# Mutations in an antibody Fv against a Rieske domain-containing protein

The target, a Rieske domain-containing protein or one domain of it: MMPEWLDVGAETDIPLRGARTVKVAGGEEIALFRTGAGTVYALVNACPHKAGPLSQGIVHGDSVTCPLHNWVISLATGEAQGADKGCTPTIPLRVASGRVLICRQSTLGLAA

The starting Fv: VH: QVQLQESGPGLVKPSQTLSLTCSFSGFSLSTKYLAVGWIRQPSGKGLEWLAYIYSEDKIYYNPSLKSRLTISKDTSKNQVSLKITSVTAADTAVYFCARLILLNIAYWGQGTLVTVSS VL: DIQMTQSTSSLSASVGDRVTITCRASQRIDDDLAWYQQKPGKAVKLLIYYANHLQSGVPSRFSGSGSGTDYTLTISSLQQEDFATYFCQQSYDFPRTFGQGTKLEIK

Co-folded model of the target and the binder:
Amino acid sequence: MMPEWLDVGAETDIPLRGARTVKVAGGEEIALFRTGAGTVYALVNACPHKAGPLSQGIVHGDSVTCPLHNWVISLATGEAQGADKGCTPTIPLRVASGRVLICRQSTLGLAA
Amino acid sequence: QVQLQESGPGLVKPSQTLSLTCSFSGFSLSTKYLAVGWIRQPSGKGLEWLAYIYSEDKIYYNPSLKSRLTISKDTSKNQVSLKITSVTAADTAVYFCARLILLNIAYWGQGTLVTVSS
Amino acid sequence: DIQMTQSTSSLSASVGDRVTITCRASQRIDDDLAWYQQKPGKAVKLLIYYANHLQSGVPSRFSGSGSGTDYTLTISSLQQEDFATYFCQQSYDFPRTFGQGTKLEIK
Repeated sequence: MMPEWLDVGAETDIPLRGARTVKVAGGEEIALFRTGAGTVYALVNACPHKAGPLSQGIVHGDSVTCPLHNWVISLATGEAQGADKGCTPTIPLRVASGRVLICRQSTLGLAA
Repeated sequence: QVQLQESGPGLVKPSQTLSLTCSFSGFSLSTKYLAVGWIRQPSGKGLEWLAYIYSEDKIYYNPSLKSRLTISKDTSKNQVSLKITSVTAADTAVYFCARLILLNIAYWGQGTLVTVSS
Repeated sequence: DIQMTQSTSSLSASVGDRVTITCRASQRIDDDLAWYQQKPGKAVKLLIYYANHLQSGVPSRFSGSGSGTDYTLTISSLQQEDFATYFCQQSYDFPRTFGQGTKLEIK
């Protein structure tokens, strides 16, 4: 099965060690993260604990620390780290020709 | 229906600036993450992209030509313009306007010939 | 820059033939490859994207295959309207680059 890709902007528009958000029509708000090493990740913009906006968290290594209760979430897997339990959906993502592409189907199926 | 139409001078003298305009319909650059750009083809030769501009104002220039290229948009008029400075005979080509969808050139104009000659 | 090479510049064939056109990238491009058809006096047409996805409205006799650096466009039963020049293009890295083209001519 080939995913339907959606262009969501330039890679360089995501701050290093930071995030930006994208609204998908009819779907969830997505957080796009860019690590200090330049790696880009996409997750639903909701912490597993009480849905805090992950995009406002602190990016460190390949993780983000949620702003509400300091849960550490892996950007690669969406899983809470350490003693915490929970997972935020990750969105398949590619970077090509300076553009960030996300899997459209993955953003729409989350609302079910 | 998506349509793109190139407008250009036909003939330009060496060292002058070549100006091209693409007028399009069936879509708007007010929609985020769309791009319109320019590709050229010298007679009997291959295709070379030149520049494209996204609706959010991100611009991409072919690095080999970057110092001579300027691309701009006018969203209210549905137009994208390209200027190429200091033209030579090597700039003689058919110039195409194109709309990018994702990474691909899904819609092309029919092209306009520009000849650089004294 | 990623160089795209179409080793055959022209190819002669008859209606009904199976035709194969190849394209090689100078480095791996992860299937970010498209095929275009150009006829004189006509707008260029996208045929295949992501190496093997058929663009809407393109006849099913066209197909794409390959991976890594080596890609192929196939026309399973050549029709009169298929005589044209075919270009590959990579979109994996900036700047986006085209192959030199393969002209398909009537035998």

The site lay mainly on target strands carrying Trp5, Asp7 to Gly9, Arg20, Arg94, Ala96, Arg99 and Leu101. Loops supplied Met2, Ala10 and Ser97, and a helix supplied Asp13. At the start, VH covered the stretch around target Asp7 and Arg99, while VL reached target Met2, Trp5, Arg94 and Ser97.

All structures and binding outcomes here were predicted by a model, and none was measured. Residues were numbered sequentially along each chain, without an antibody numbering scheme. Each step mutated the best design so far, the incumbent, and was judged against it.

## Step 1: VH p.Tyr54Arg

VH Tyr54, in CDR-H2, rested against target Arg99. Owing to its replacement by arginine, the modelled complex weakened greatly, and no reliable binding mode emerged. An aromatic ring is a good neighbour for a guanidinium group, whereas a second positive charge probably repelled it.

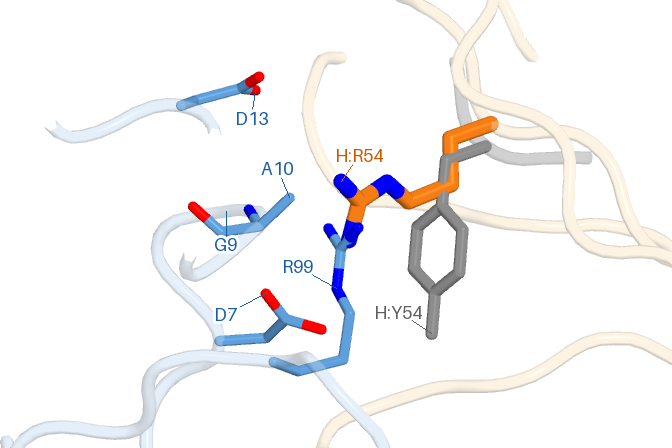
VH p.Tyr54Arg overlaid on the incumbent's pose, with the old side chain gray, the new one orange, and target residues including Asp7, Asp13 and Arg99 blue. These views use one predicted model apiece and draw its polar contacts as dashes; the discussion ignores those that don't recur across predictions.

## Step 2: VH p.Tyr60His / VL p.Tyr50Trp

VH Tyr60, in CDR-H2, lay against target Arg99 and hydrogen-bonded to it. VL Tyr50, in CDR-L2, touched target Met2 and Trp5. The predicted effect of the pair was much weaker binding, and the Fv could not be placed with confidence. Histidine may have been too short or tryptophan too bulky, but their effects could not be separated.

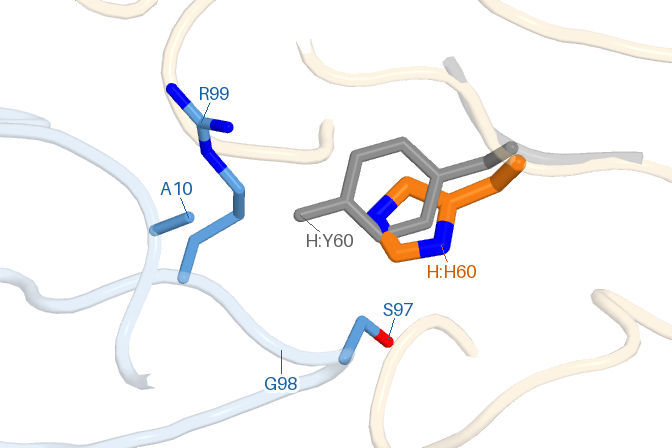
VH p.Tyr60His superimposed on the incumbent's pose, beside target Ala10, Ser97, Gly98 and Arg99.

## Step 3: VH p.Leu103Val

VH Leu103, in CDR-H3, sat against target Ala96 and Leu101. With valine there, predicted affinity fell sharply, leaving the binding geometry uncertain. Valine is shorter and branches closer to the backbone, so it may have failed to reach this nonpolar patch.

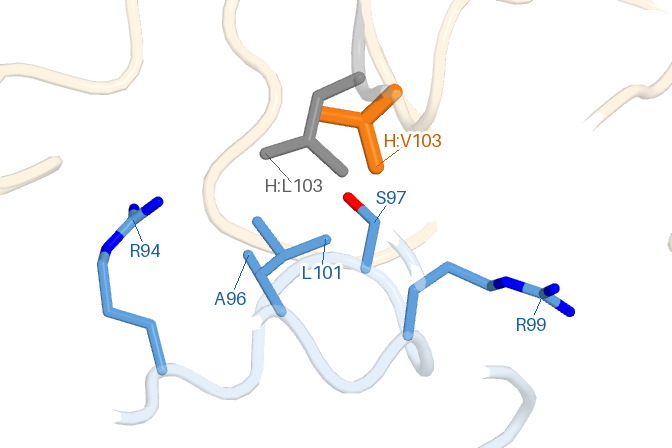
VH p.Leu103Val laid onto the incumbent's pose, near target Ala96, Arg99 and Leu101.

## Step 4: VH p.Tyr60Phe / VL p.Asp93Arg

VH Tyr60 offered target Arg99 both packing and a hydrogen bond, while VL Asp93, in CDR-L3, only grazed target Ser97. Owing to these mutations, the complex was predicted to weaken severely, and its contacts could not be trusted. Either the missing hydroxyl or the added positive charge near an arginine-bearing surface could have been responsible.

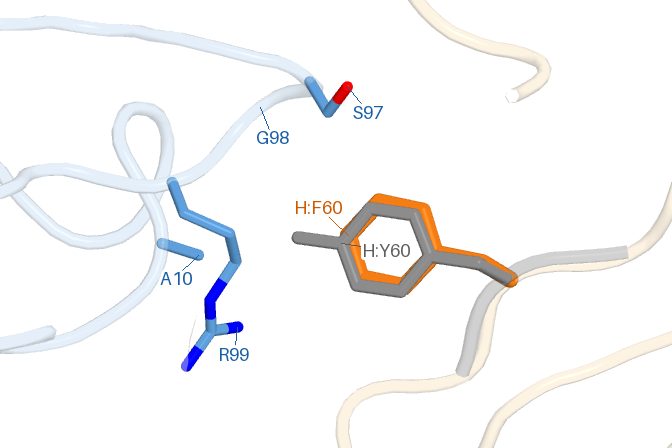
VH p.Tyr60Phe overlaid on the incumbent's pose, with target Ala10, Ser97, Gly98 and Arg99.

## Step 5: VH p.Lys58Ser / VH p.Leu102Pro

VH Lys58, in CDR-H2, touched target Ala10 and formed a salt bridge with Asp13. VH Leu102, in CDR-H3, lay along target Trp5, Leu6 and Asp7. The expected effect of changing both was far weaker binding, with no dependable arrangement of the partners. Serine could not keep the salt bridge and proline may have distorted the loop, though this step isolated neither.

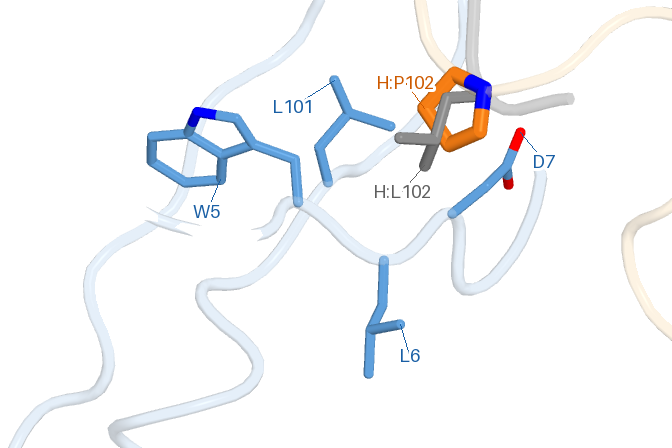
VH p.Leu102Pro beside target Trp5, Leu6, Asp7 and Leu101.

## Step 6: VH p.Leu102Ala

VH Leu102, still lying along target Trp5 to Asp7, was now changed alone. With alanine in its place, predicted affinity increased, and this variant became the incumbent.

Alanine only brushed target Trp5 and Asp7, and VH Tyr33 lost its hydrogen bond to the backbone of target Val8. However, VL Tyr49 gained a hydrogen bond to target Glu4, VL His53 gained one to the backbone of target Pro3, and VL Tyr50 met target Arg94. Removing bulk from CDR-H3 may have let VL settle closer.

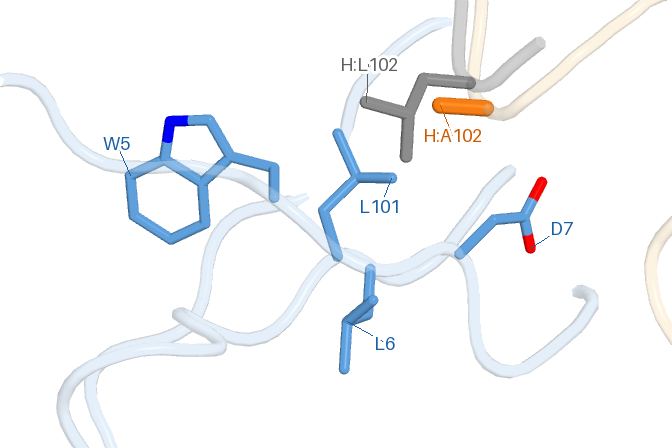
VH p.Leu102Ala facing target Trp5, Leu6, Asp7 and Leu101.

## Step 7: VH p.Leu103Tyr

In the new incumbent, VH Leu103 contacted target Arg99 and Leu101. Owing to the tyrosine, the computed complex weakened greatly and had no well-defined geometry. The ring was probably too large. Together with the valine result, this suggested a space closely matched to leucine.

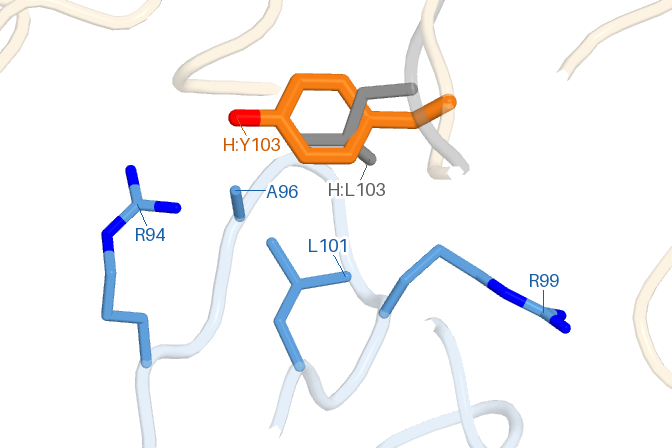
VH p.Leu103Tyr among target Arg94, Ala96, Arg99 and Leu101.

## Step 8: VH p.Tyr54Trp / VH p.Tyr60Glu

Both CDR-H2 tyrosines leaned on target Arg99, and VH Tyr60 also hydrogen-bonded to it. The computed effect of replacing them was much weaker binding, and no convincing interface was found. Tryptophan can stack with arginine and glutamate can pair with it, but one or both may have had an unsuitable shape here.

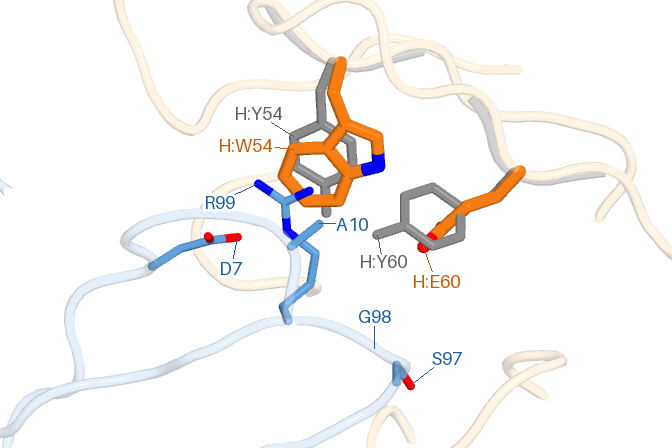
VH p.Tyr54Trp / VH p.Tyr60Glu superimposed on the incumbent's pose, near target Asp7, Ser97 and Arg99.

## Step 9: VH p.Ala102Pro

VH Ala102 made only glancing contact with target Trp5 and Asp7. With proline substituted, expected affinity dropped steeply, and the placement of the Fv became uncertain. Since there was little side-chain contact to lose, the cause probably lay in the backbone, where proline restricts rotation and removes an amide hydrogen.

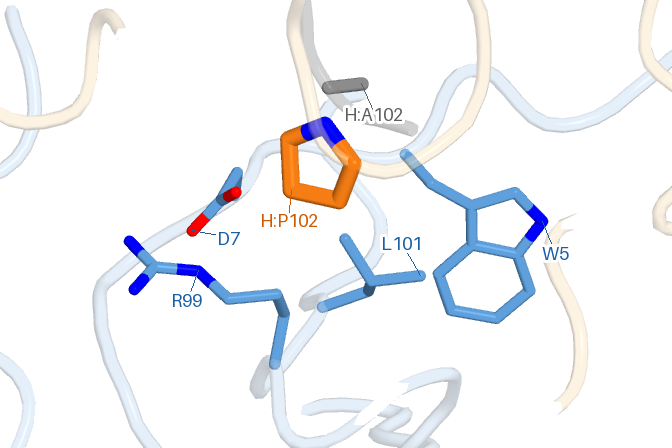
VH p.Ala102Pro laid onto the incumbent's pose, with target Trp5, Asp7, Arg99 and Leu101.

## Step 10: VH p.Glu56Asp

VH Glu56, in CDR-H2, formed a salt bridge with target Arg99. Owing to the shorter acid, the modelled complex weakened. Aspartate kept the bridge but sat near target Asp13, where like charges probably repelled. Hydrogen bonds from VL Tyr49, His53 and Asp93 to target Glu4, Pro3 and Ser97, respectively, also disappeared.

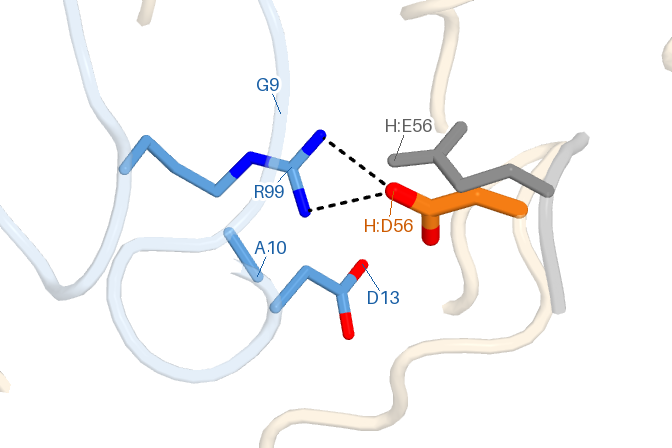
VH p.Glu56Asp beside target Gly9, Ala10, Asp13 and Arg99.

## Step 11: VH p.Tyr54Leu

VH Tyr54 still lay against target Arg99. The predicted effect of leucine there was far weaker binding, and no trustworthy contacts could be read. Unlike arginine in step 1, leucine brought no charge, which suggested that losing the tyrosine ring was costly in itself.

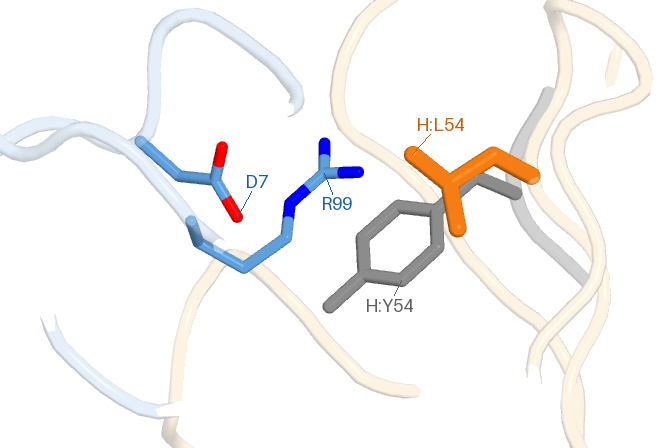
VH p.Tyr54Leu overlaid on the incumbent's pose, next to target Asp7 and Arg99.

## Step 12: VH p.Ala102Ile

VH Ala102 scarcely reached target Trp5 and Asp7. With isoleucine there, predicted affinity decreased. The larger side chain met target Leu101, but the VL contacts gained in step 6 were lost. This supported the idea that bulk at this position held VL away from the target.

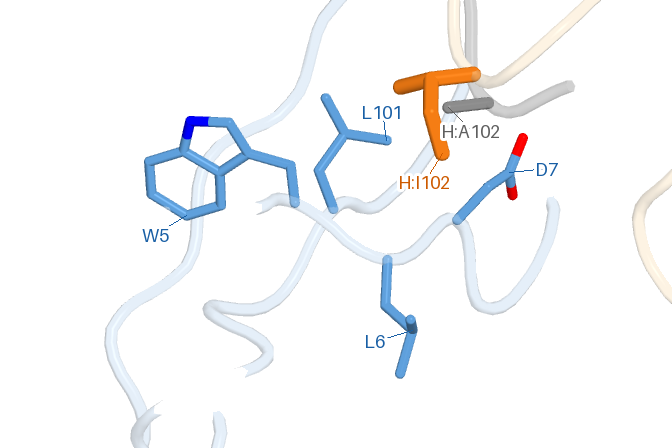
VH p.Ala102Ile near target Trp5, Leu6, Asp7 and Leu101.

## Step 13: VH p.Lys32Ser

VH Lys32, in CDR-H1, had no persistent contact with the target. Owing to its change to serine, the complex was predicted to weaken greatly. Serine made no lasting contact either. VL Phe94 and Arg96 gained interactions with target Ser97, while VL Tyr49 lost its hydrogen bond to target Glu4. These shifts did not explain so large a loss.

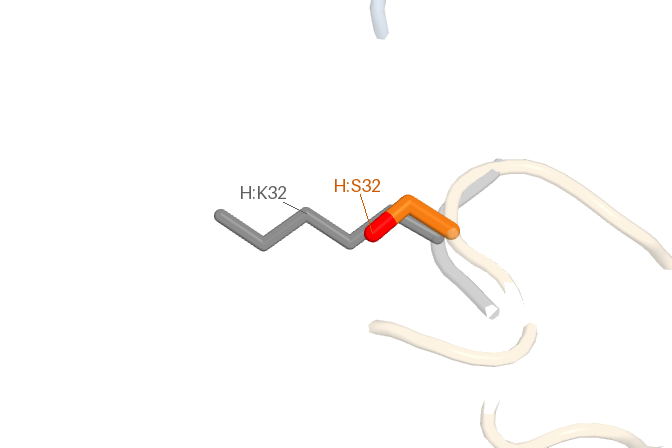
VH p.Lys32Ser, with no target residue near enough to be drawn.

## Step 14: VH p.Leu103Gln / VL p.His53Phe

VH Leu103 sat against target Arg99 and Leu101. VL His53, in CDR-L2, touched target Met2 and hydrogen-bonded to the Pro3 backbone. The expected effect of the pair was much weaker binding, without a credible docked structure. Glutamine brought a polar group to a packing position, and phenylalanine could not keep the hydrogen bond, so either may have contributed.

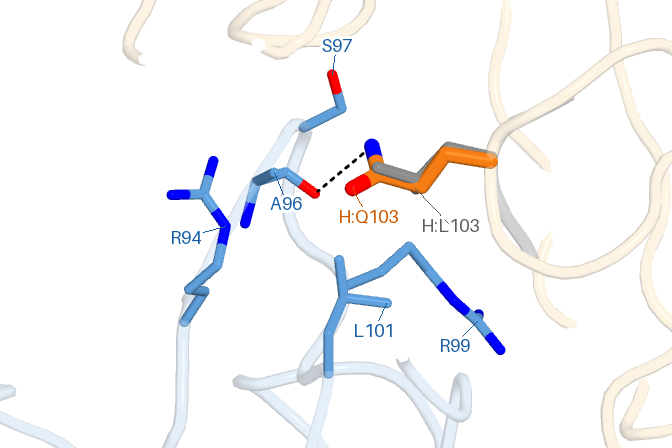
VH p.Leu103Gln with target Arg94, Ala96, Ser97, Arg99 and Leu101.

## Step 15: VL p.Asp32Phe

VL Asp32, in CDR-L1, formed a salt bridge with target Arg94. With phenylalanine in its place, predicted affinity rose, and the mutation joined VH p.Leu102Ala in the incumbent.

The ring lay across target Arg94, Ala96 and Leu101. VH Leu103 regained target Ala96, and the backbone of VL Asp30 hydrogen-bonded to target Arg94, although VL Tyr50 lost touch with that arginine. Covering nonpolar surface probably repaid the loss of the salt bridge, since ion pairs often contribute little when water can compete.

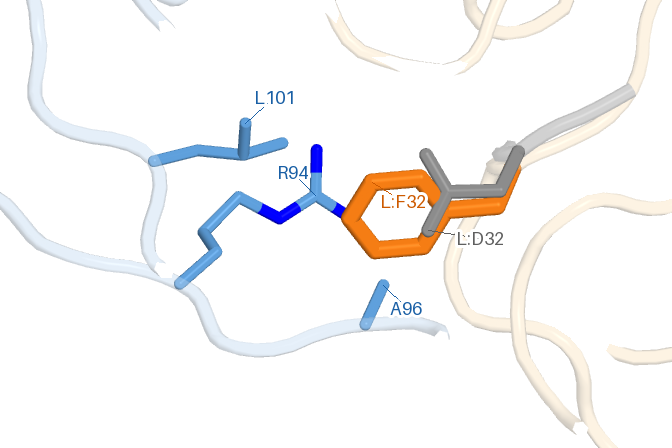
VL p.Asp32Phe beside target Arg94, Ala96 and Leu101.

## Step 16: VL p.Tyr49Gly / VL p.Arg96His

VL Tyr49, a framework residue, touched and hydrogen-bonded to target Glu4. VL Arg96, in CDR-L3, only skimmed target Ser97. The predicted effect of the pair was stronger binding, and both mutations were kept.

VL Gly49 had no stable target contact, but VL His96 hydrogen-bonded to target Ser97. VL Asp30 gained a salt bridge with target Arg94, VL His53 settled against target Pro3, and VH Leu103 exchanged target Leu101 for Ser97. The histidine's bond or the room left by glycine may have improved the fit, but neither mutation was tested alone.

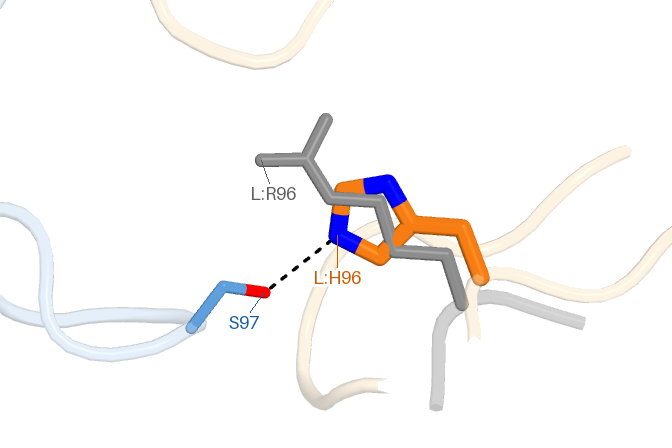
VL p.Arg96His next to target Ser97.

## The design with VH p.Leu102Ala / VL p.Asp32Phe / VL p.Tyr49Gly / VL p.Arg96His

The best design overall combined steps 6, 15 and 16. It was predicted to bind far better than the start, and its interface was modelled with confidence.

Its sequence: VH: QVQLQESGPGLVKPSQTLSLTCSFSGFSLSTKYLAVGWIRQPSGKGLEWLAYIYSEDKIYYNPSLKSRLTISKDTSKNQVSLKITSVTAADTAVYFCARLIALNIAYWGQGTLVTVSS VL: DIQMTQSTSSLSASVGDRVTITCRASQRIDDFLAWYQQKPGKAVKLLIGYANHLQSGVPSRFSGSGSGTDYTLTISSLQQEDFATYFCQQSYDFPHTFGQGTKLEIK

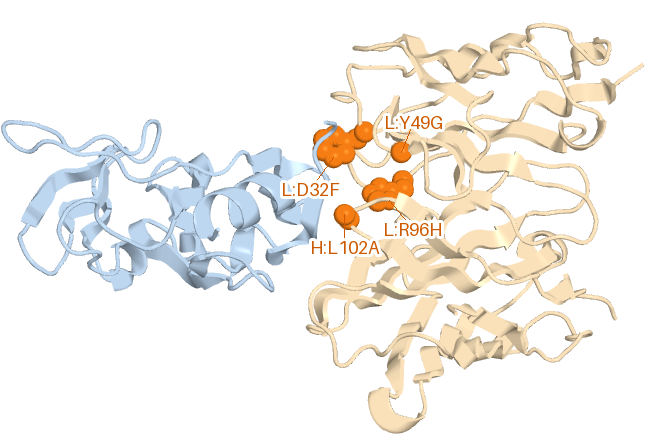
The whole final complex, with the target pale blue, the Fv pale orange and the side chains that differ from the start as orange spheres.

## What the predictions favored against this target

Around target Arg99, the predictions favored tyrosine at VH 54 and glutamate at VH 56, where the shorter aspartate came close to target Asp13. VH Lys58 paired with that target aspartate, and VH Tyr33, never varied, covered target Asp7 to Gly9 and hydrogen-bonded to Arg20. Keeping VH Lys58 and Tyr60 looked prudent, although both were changed only in pairs.

At the patch formed by target Arg94, Ala96 and Leu101, they favored nonpolar packing, with phenylalanine at VL 32 and leucine alongside at VH 103. VL Asp30 supplied the countercharge to target Arg94. Target Ser97 was held by hydrogen bonds from the backbone of VL 91 to 93 and from VL His96, which was favored together with glycine at VL 49. VL Tyr50, Asn52 and His53 covered the target's N-terminal stretch, and small alanine suited VH 102 best.

The predictions argued against bulk or proline at VH 102, a shorter or aromatic residue at VH 103, and loss of the ring at VH 54. They also disfavored serine at VH 32, even though the lysine there made no lasting contact with the target.